# Reading an antibody interface on a YtzH-like protein

The target is a YtzH-like protein from Bacillales, or possibly one domain of it: MPLNEQHQLTILQDILKNHQVDCCGTVSECQQLERLIQSLIGNQQVDEQMKNTLMDVYNYSLNAQNSKNMDDHINQHQDRLSMWIDDLNNYNMT

The starting binder is an antibody Fv: VH: EVQLEESGPELVKPGASVKISCKASGYTFKDYAINWLRQKPGQGLEWIGWVNTRYNLNNEKFKDKATLTADTSSSIVYMHLSSLTSDDNAVYFCTRENKLGPFAYWGEGTLLTVSS VL: DILMTQTPLSLPVSLGDQASISCRSSQSLVNYFGINRLEWYLQKPGQSPTLLIYKASNRDSGVPDRFSGSGSGTDFTLKISRVEAEDLGVYYCFQDLQDPLTFGAGTKLEVK

Predicted complex (target, then binder):
């Protein structure tokens, strides 16, 4: 994976980990998740499993930023956040 | 009211470095990213990168030219430009995003002049 | 990188004329949810740019209804139904679908 895409994936993972740990987030972080995911899908070929994970995170970010209570949205997705982080870590290692 | 106050004009010699600041007020600083843009004389706009209190990402074109940082305690975003040449002559804008897009609020711009 | 091509680069008009500016992107600007990530900005002389249109066709608050945006995918148009002196300046199209964020080269709207 090119260095720029590795950096983008690292930022994506860090945002998700902070949502999981802090149980809060911002509109800025959600908008940045969306752009990072678009860049990753648009500029490289990813396998179908990784594409599905990225699309799930994309939906999560859109729903979070449009929710009335973003912190509740993040808390309701703790199991999903844990799963997405694991999926992204496995991809990074390969 | 959202305000972005950029540092004043800079006149520097080739090979020097400069640190341009953007002081943000009127909102909760950690909630929004700041973008930096460049506009060379008589030319269009180029995106340099974005930065917030936790993360930054540069346009690959500028990865060796610009370093973006934020100081949460002062609500100031900085852009450090290195190894300056006349190619870096431009007005540099900081912008804050909103839900609609990345450039909702604009600073007044910082004129950088690199002269021998 | 998504290349944004504006035409024309210079558009001389008489005040009261209709104006039309084209923007073409090197790839579709439609995101996963079917939304065009295309914006239009106006930079008046000596000023910072200001947002006119977001999501290809939505006017920002306070933008007169003589401005309209249209198009989808790779081909977009900004129209000004009756040009006023305050509309003169440089118009930029812009995409925020993916990084790096990119602008068109600009279209200078000026009096004949």
């Amino acid at each position: 994976m090119p260095l720029n895409e590795q950096h983008q994936l690292t930022i994506l993972q860090d945002i998700l980990k902070n949502h999981q740990v802090d149980c809060c987030g911002t509109v800025s972080e959600c908008q940045q998740l969306e752009r990072l995911i678009q860049s990753l899908i648009g500029n490289q070929q990813v396998d179908e499993q990784m594409k599905n994970t990225l699309m799930d995170v994309y939906n999560y970010s859109l729903n979070a930023q449009n929710s009335k209570n973003m912190d509740d949205h993040i808390n309701q997705h703790q199991d999903r956040l844990s799963m997405w982080i694991d999926d992204l870590n496995n991809y990074n290692m390969t | 009211e959202v305000q972005l106050e950029e540092s004043g004009p800079e006149l520097v010699k080739p090979g020097a470095s400069v640190k341009i600041s953007c002081k943000a007020s009127g909102y909760t600083f950690k909630d929004y990213a700041i973008n930096w843009l460049r506009q060379k004389p008589g030319q269009g706009l180029e995106w340099i990168g974005w930065v917030n209190t936790r993360y930054n990402l540069n346009n690959e074109k500028f990865k060796d030219k610009a370093t973006l940082t934020a100081d949460t305690s002062s609500s100031i975003v900085y852009m450090h430009l290195s190894s300056l040449t006349s190619d870096d002559n431009a007005v540099y804008f900081c912008t804050r995003e909103n839900k609609l897009g990345p450039f909702a609020y604009w600073g007044e711009g910082t004129l950088l002049t690199v002269s021998s | 990188d998504i290349l944004m091509t504006q035409t024309p680069l210079s558009l001389p008009v008489s005040l009261g004329d209709q104006a039309s500016i084209s923007c073409r992107s090197s790839q579709s600007l439609v995101n996963y949810f079917g939304i065009n990530r295309l914006e239009w900005y106006l930079q008046k002389p000596g000023q910072s740019p200001t947002l006119l249109i977001y999501k290809a066709s939505n006017r920002d608050s306070g933008v007169p209804d003589r401005f309209s945006g249209s198009g989808s995918g790779t081909d977009f148009t900004l129209k000004i139904s009756r040009v006023e002196a305050e509309d003169l300046g440089v118009y930029y199209c812009f995409q925020d679908l993916q990084d790096p964020l990119t602008f068109g080269a600009g279209t200078k709207l000026e009096v004949k």

Residues are numbered sequentially along each chain. H: and L: mark the antibody's heavy and light chains, and target residues carry no prefix. All structures and outcomes here are computed predictions, not measurements.

The site is almost entirely helical. At the start, CDR-H2 lies against the target's stretch from H7 to D22 and also touches Q32, while CDR-H1 and CDR-H3 meet V27, S28 and Q31. CDR-L3 faces R35, Q38 and S39, and CDR-L1 reaches M55, Y58 and L62. The starting design is the current lead until a candidate beats it.

## 1. H:Y32L in CDR-H1

Might H:Y32L make this antibody a weaker binder? Not weaker, just equivalent in the prediction, so the starting design stays. Tyrosine and leucine both merely graze S28, which suggests the ring has little to do here.

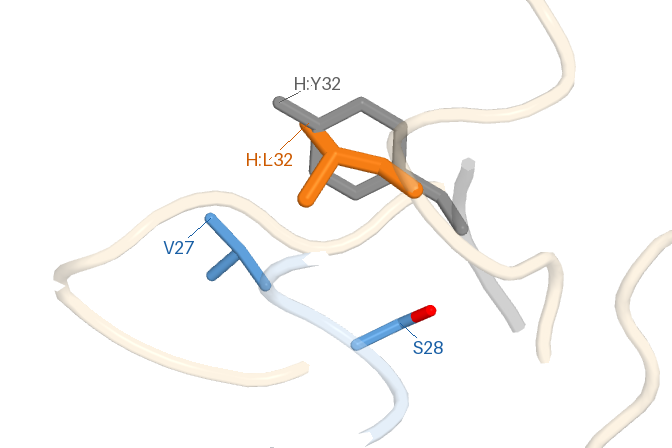
H:Y32L beside V27 and S28, with the old side chain gray, the new one orange and target residues blue. In every panel, a dashed line is a polar contact in that particular model; a bond that most other predictions lack is treated as absent in the text.

## 2. H:E97Q in CDR-H3

So if I introduce H:E97Q, does binding go down? No, it is predicted to hold steady, and the glutamate stays. The neutral amide trades a hydrogen bond to S28 for one to R35, while S28's backbone partner shifts from H:A33 to H:D31. A negative charge seems dispensable at this position.

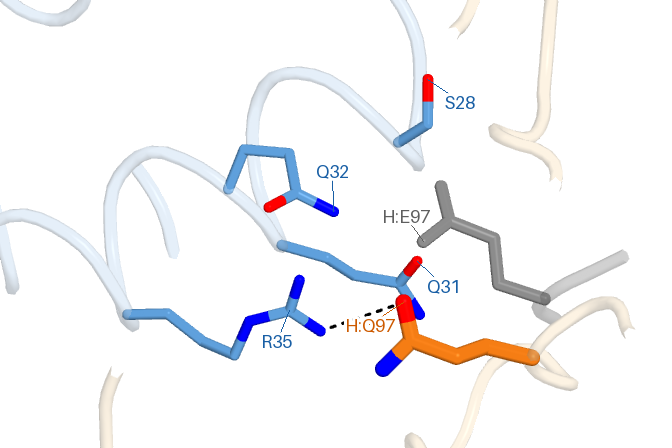
H:E97Q with S28, Q31, Q32 and R35.

## 3. H:Y55E + H:L57D + L:N31I + L:L97A

True or false: H:Y55E + H:L57D + L:N31I + L:L97A weakens binding. True, by prediction, and the set is dropped.

In the current lead, H:Y55 rests on I11, D14 and I15 and hydrogen-bonds to N18 and the backbone of D14. H:L57 covers H7, Q8 and I11, L:N31 bonds to Y58, and L:L97 leans on Q38. The candidate cannot be placed reliably, so its new contacts are unknown. Putting acids against a partly hydrophobic patch that includes D14 is plausibly costly, but no single substitution can be blamed.

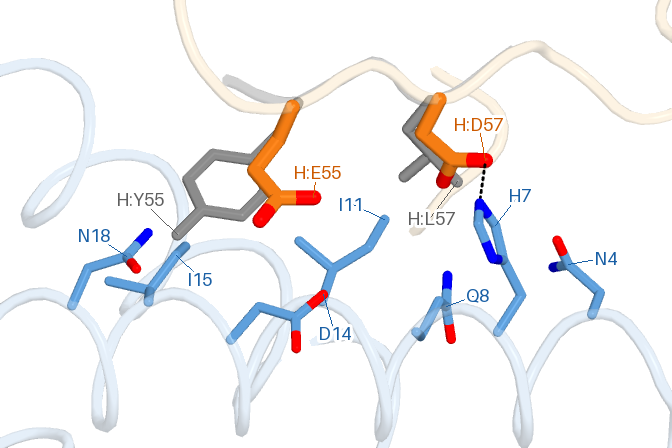
H:Y55E + H:L57D near H7, Q8, I11, D14, I15 and N18.

## 4. L:D99Y in CDR-L3

Up, down or flat: how does L:D99Y affect binding? Up, by a large predicted margin, and this candidate becomes the current lead.

The aspartate forms a salt bridge with R35. Tyrosine gives that up, but lies against Q8, R35, L36 and S39, adds a hydrogen bond to Q32 and keeps the backbone bond to S39. Nearby, L:N31 engages Q38. Covering this surface with a broad ring appears to be worth more than pairing charges.

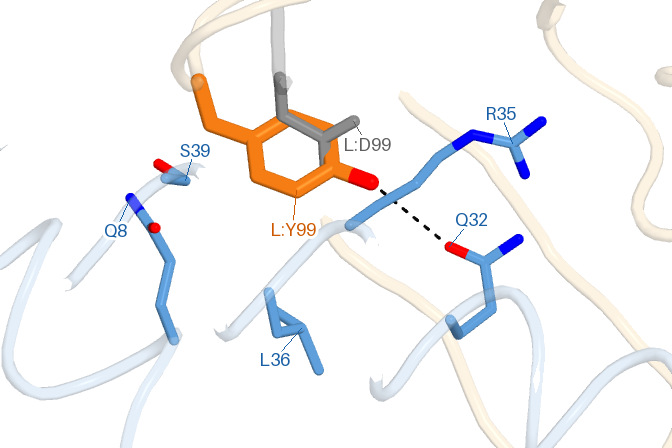
L:D99Y among Q8, Q32, R35, L36 and S39.

## 5. L:Q98Y in CDR-L3

I wonder, does L:Q98Y make for a weaker binder? Yes, it is predicted to be weaker and is set aside. Glutamine sits against S39, whereas the tyrosine settles on G42. Q38 also loses its hydrogen bond to L:N31 and its packing with L:R37, so the ring may unsettle its neighbors in this background.

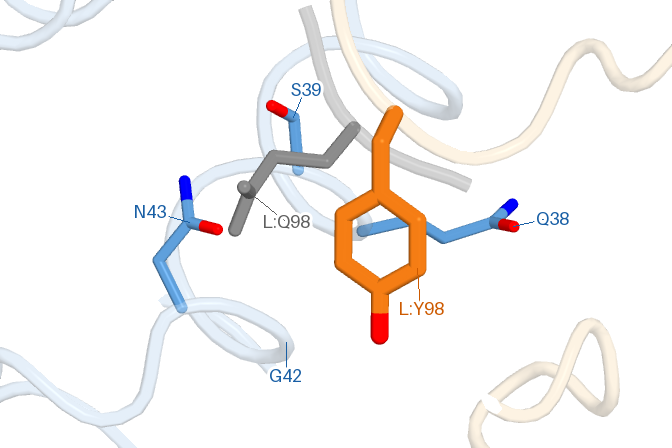
L:Q98Y with Q38, S39, G42 and N43.

## 6. L:L97F in CDR-L3

If I introduce L:L97F, does binding drop? No, modelled binding holds steady, and leucine remains. Both residues press against Q38 and bond to it through their backbone. The larger ring finds no new partner.

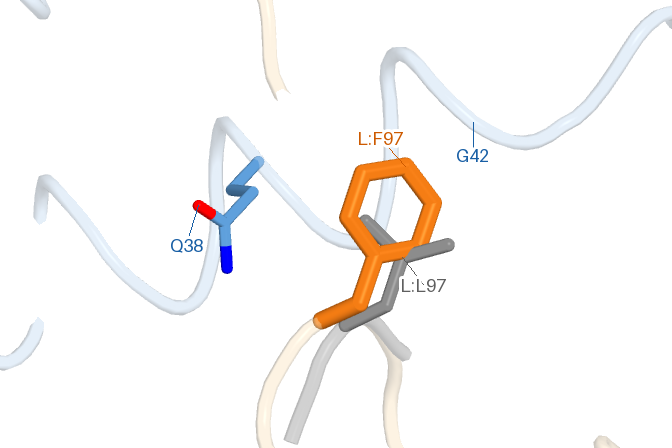
L:L97F beside Q38 and G42.

## 7. L:F33S in CDR-L1

True or false: L:F33S makes a weaker binder. False: it is predicted to bind far more strongly and becomes the current lead.

Phenylalanine lies on M55 and Y58, while serine only brushes Y58 and L62, so this residue's own contacts do not explain the gain. Elsewhere, H:N98 and H:K99 gain backbone hydrogen bonds to Q31 and L:N31 bonds to Y58, although H:R54 loses a salt bridge to E29. Perhaps shedding the bulky ring lets the whole antibody seat better.

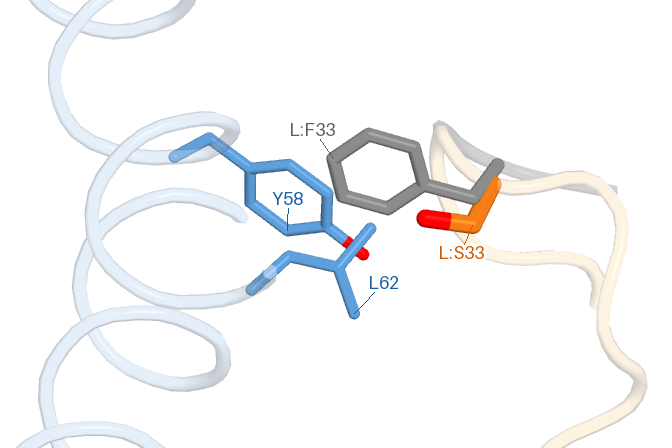
L:F33S near Y58 and L62, with the old binder laid onto the new pose.

## 8. H:N56E in CDR-H2

Up, down or flat for H:N56E? Flat, as computed, so asparagine stays. It hardly reaches H7 and I11, and the glutamate bonds to H7 only through its backbone, which needs no particular side chain. Meanwhile H:K99 loses its bond to Q31.

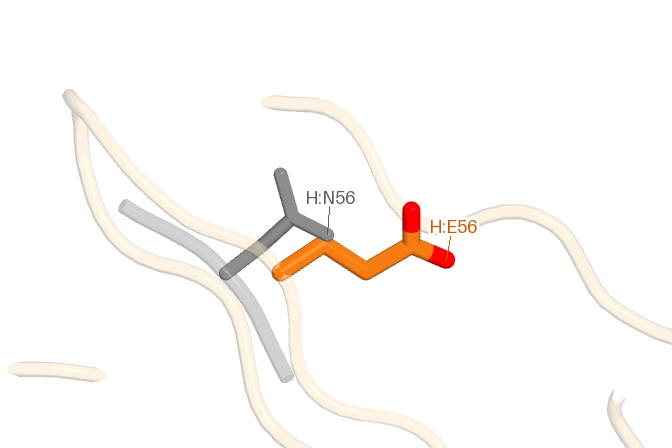
H:N56E, with no target residue close enough to be drawn.

## 9. H:K99E in CDR-H3

Could you tell me whether H:K99E weakens binding? It comes out equivalent in the prediction and is not kept. Lysine's backbone bond to Q31 goes, and glutamate just skims V27 and Q31. That a charge reversal matters so little suggests neither charge has an important partner.

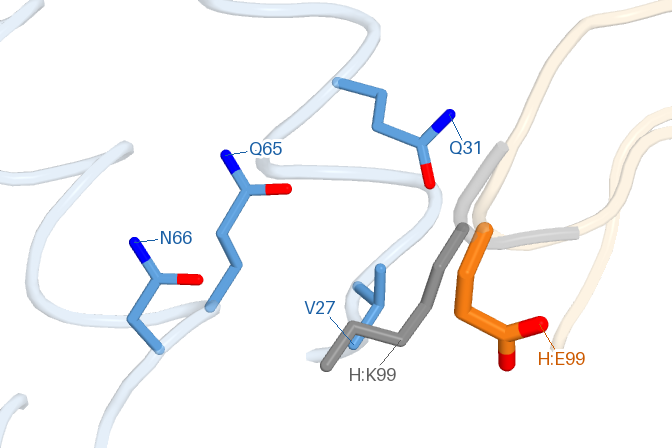
H:K99E with V27, Q31, Q65 and N66.

## 10. H:Y32F in CDR-H1

So if I make H:Y32F, does binding go down? No, predicted binding stays level, and the current lead stands. With or without its hydroxyl, the ring makes only glancing contact with S28.

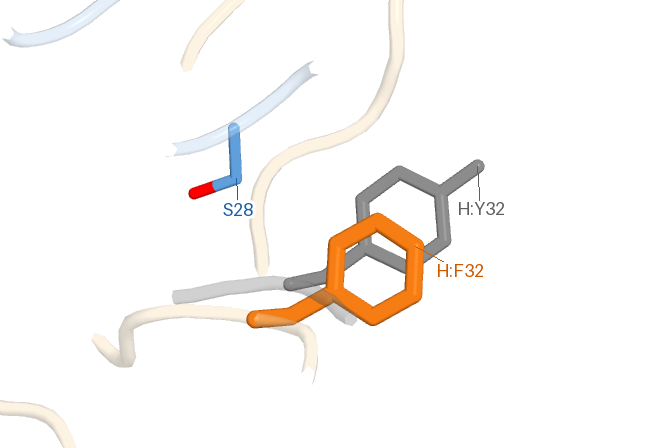
H:Y32F beside S28.

## 11. L:N31D in CDR-L1

True or false: L:N31D weakens binding. False; predicted binding barely shifts, and asparagine is retained. The similarly shaped aspartate preserves the hydrogen bond to Y58, and its charge brings no evident benefit.

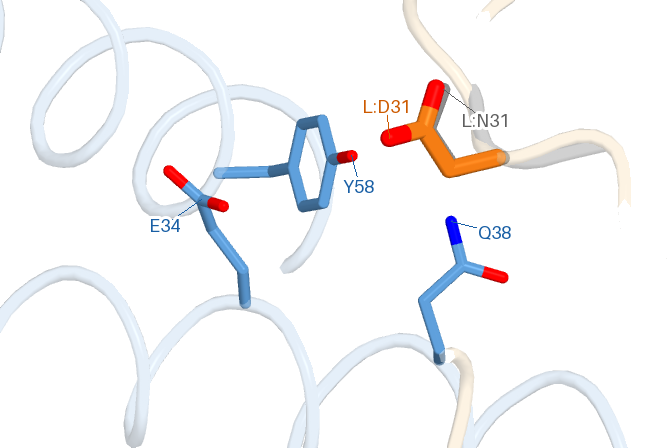
L:N31D with E34, Q38 and Y58.

## 12. H:N52S + H:G101A + L:Y32F + L:Q98Y

Up, down or flat for H:N52S + H:G101A + L:Y32F + L:Q98Y? Up, in the prediction, and all four pass into the current lead.

L:Y32 already rests on Q38, I41, M55 and Y58. Phenylalanine keeps these, adds I37 and makes a backbone bond to Q38, and losing the hydroxyl may suit this largely hydrophobic patch. L:Y98 keeps glutamine's contact with Q38 and S39 but loses its hydrogen bond to N43. The two heavy-chain positions have little target contact before or after.

No substitution can take the credit alone. Notice, though, that L:Q98Y, unfavorable by itself in candidate 5, is accommodated in this background.

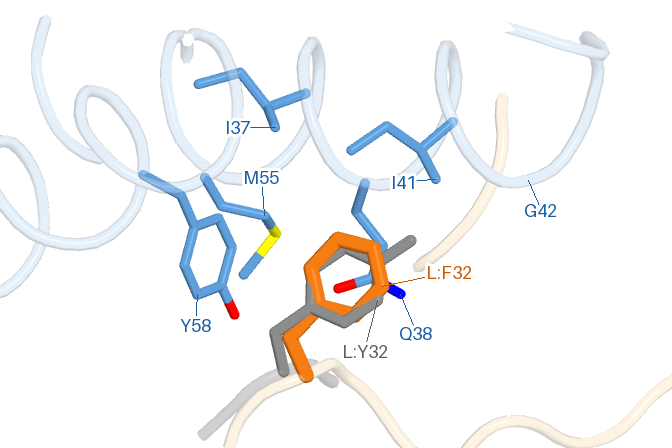
L:Y32F among I37, Q38, I41, M55 and Y58.

## 13. L:Y98L in CDR-L3

Might L:Y98L give a weaker binder? No, just an equivalent one by prediction, so tyrosine stays. Leucine also covers Q38 and S39, and reaches G42. The position evidently does not need an aromatic ring.

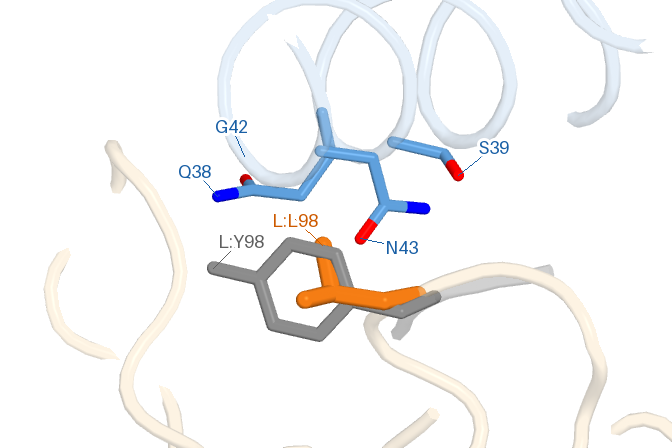
L:Y98L with Q38, S39, G42 and N43.

## 14. H:E97D + L:V30T + L:F32Y + L:S33A

If I introduce H:E97D + L:V30T + L:F32Y + L:S33A, does binding go down? Yes, predicted binding drops, and the current lead stands.

H:D97 exchanges a hydrogen bond to Q31 for a salt bridge with R35. L:Y32 loses the I37 contact and the backbone bond to Q38. Light positions 30 and 33 remain at the fringe, near Q38 and near Y58 and L62 respectively. The result fits a preference for phenylalanine at light position 32 without isolating it.

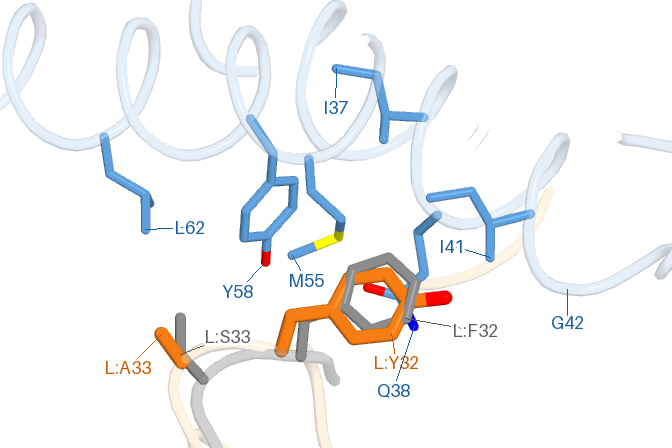
L:F32Y + L:S33A near I37, Q38, I41, M55, Y58 and L62.

## 15. L:N31D + L:F32L + L:S33Q + L:Y99L

True or false: L:N31D + L:F32L + L:S33Q + L:Y99L weakens binding. True, it is predicted to be far weaker and is discarded.

L:L32 no longer reaches I37 or I41. L:L99 keeps contact with Q8 and S39 but lets go of R35 and L36. L:Q33 gains packing on Y58 and L62 and a hydrogen bond to Y58, while position 31 stays marginal. Replacing both rings with smaller side chains is a likely cause, though added bulk at position 33 could contribute.

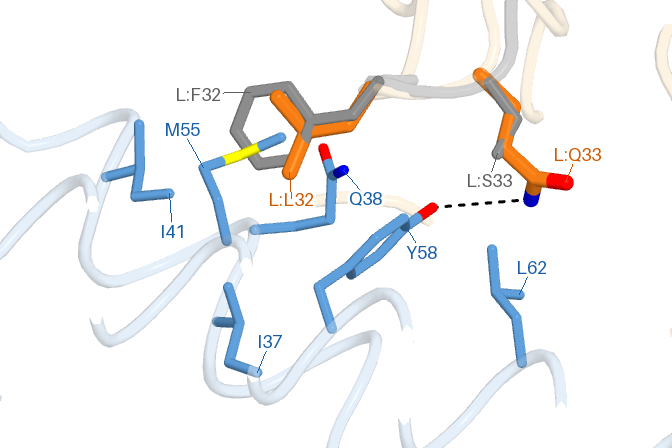
L:F32L + L:S33Q near I37, Q38, I41, M55, Y58 and L62.

## 16. H:Y32F in CDR-H1

Up, down or flat for H:Y32F in the present background? Flat, as modelled, so tyrosine stays. The ring now rests on V27, and phenylalanine does the same without the hydroxyl.

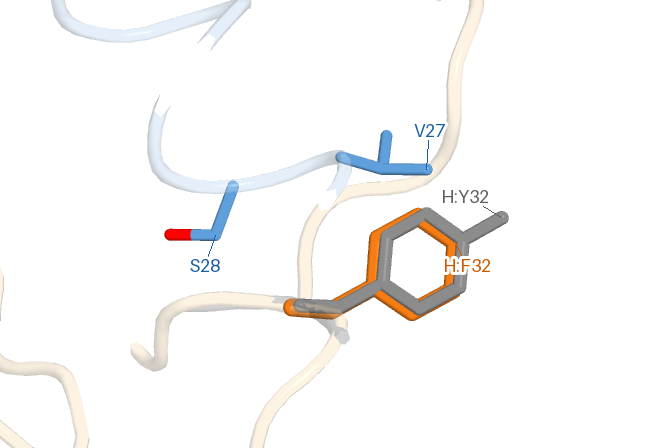
H:Y32F beside V27 and S28.

## 17. L:Y99R in CDR-L3

I wonder whether L:Y99R makes a weaker binder? Yes, far weaker in the prediction, and it is rejected.

Arginine still touches Q8 and R35, and bonds to Q32, but it loses tyrosine's hold on L36 and S39 and brings a positive charge close to R35. CDR-H2 also gives up some packing on Q8 and I11. Lost coverage and charge repulsion probably combine, and new heavy-chain salt bridges to E29 and R35 do not make up for them.

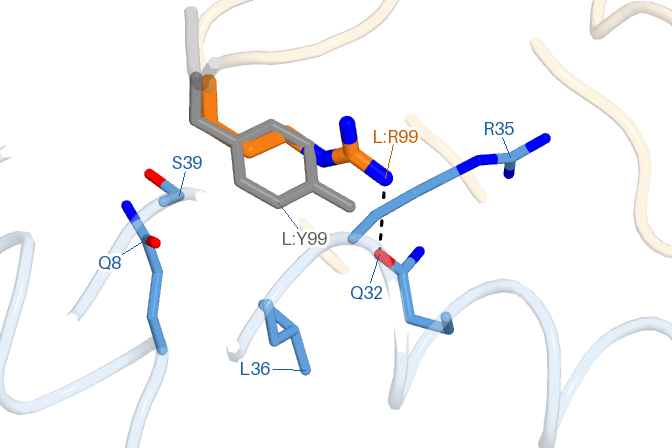
L:Y99R among Q8, Q32, R35, L36 and S39.

## 18. H:E97R in CDR-H3

So if I introduce H:E97R, does binding go down? Yes, it is predicted to fall, and glutamate stays. Arginine keeps a hydrogen bond to Q31 and packs against it, but sits close to R35, while CDR-H1 loses contacts with T26, V27 and S28. Since neutral glutamine was tolerated earlier, the likely problem is the added positive charge or bulk.

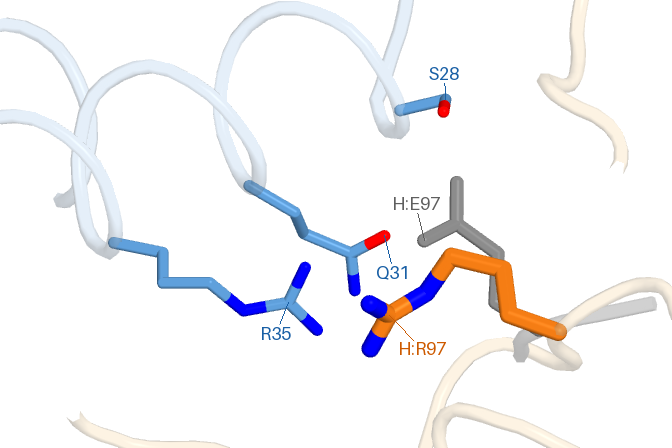
H:E97R with S28, Q31 and R35.

## What this target wants from a binder

The best design is candidate 12, which carries H:N52S + H:G101A + L:Y32F + L:F33S + L:Q98Y + L:D99Y. Its interface is confidently modelled, and it is predicted to bind far better than the start.

Its sequence is: VH: EVQLEESGPELVKPGASVKISCKASGYTFKDYAINWLRQKPGQGLEWIGWVSTRYNLNNEKFKDKATLTADTSSSIVYMHLSSLTSDDNAVYFCTRENKLAPFAYWGEGTLLTVSS VL: DILMTQTPLSLPVSLGDQASISCRSSQSLVNFSGINRLEWYLQKPGQSPTLLIYKASNRDSGVPDRFSGSGSGTDFTLKISRVEAEDLGVYYCFQDLYYPLTFGAGTKLEVK

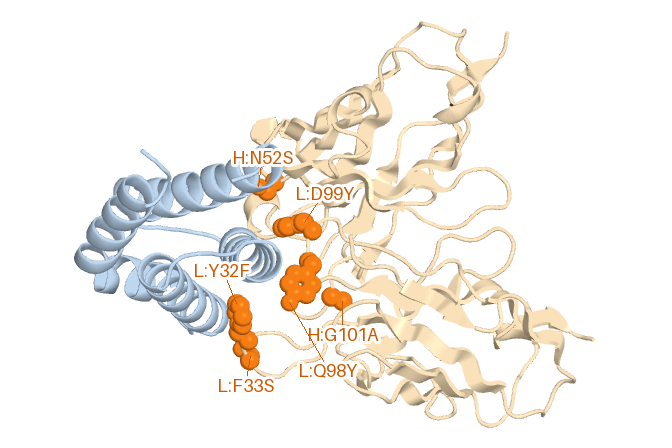
The final complex, with the target pale blue, the binder pale orange and side chains that differ from the start as orange spheres.

The predictions favor two aromatic anchors on the light chain. The clearest is L:Y99, spread across Q8, R35, L36 and S39. The other is L:F32, against I37, Q38, I41, M55 and Y58, although it is only tested alongside other substitutions. Next to it, small serine is strongly favored over phenylalanine at position 33.

On the heavy chain, H:Y55 and H:L57 cover the patch around I11, and H:R54 pairs with D22. These look worth keeping, though none is tested alone. Heavy position 97 accepts glutamate or glutamine. Heavy positions 32, 56 and 99 and light positions 31 and 97 tolerate the single substitutions tried, while light position 98 depends on its background.

The predictions argue against arginine near the target's R35, against shrinking both aromatic anchors, and more tentatively against acids facing I11 and D14. At light position 99, they favor a broad, well-seated ring even at the cost of a salt bridge.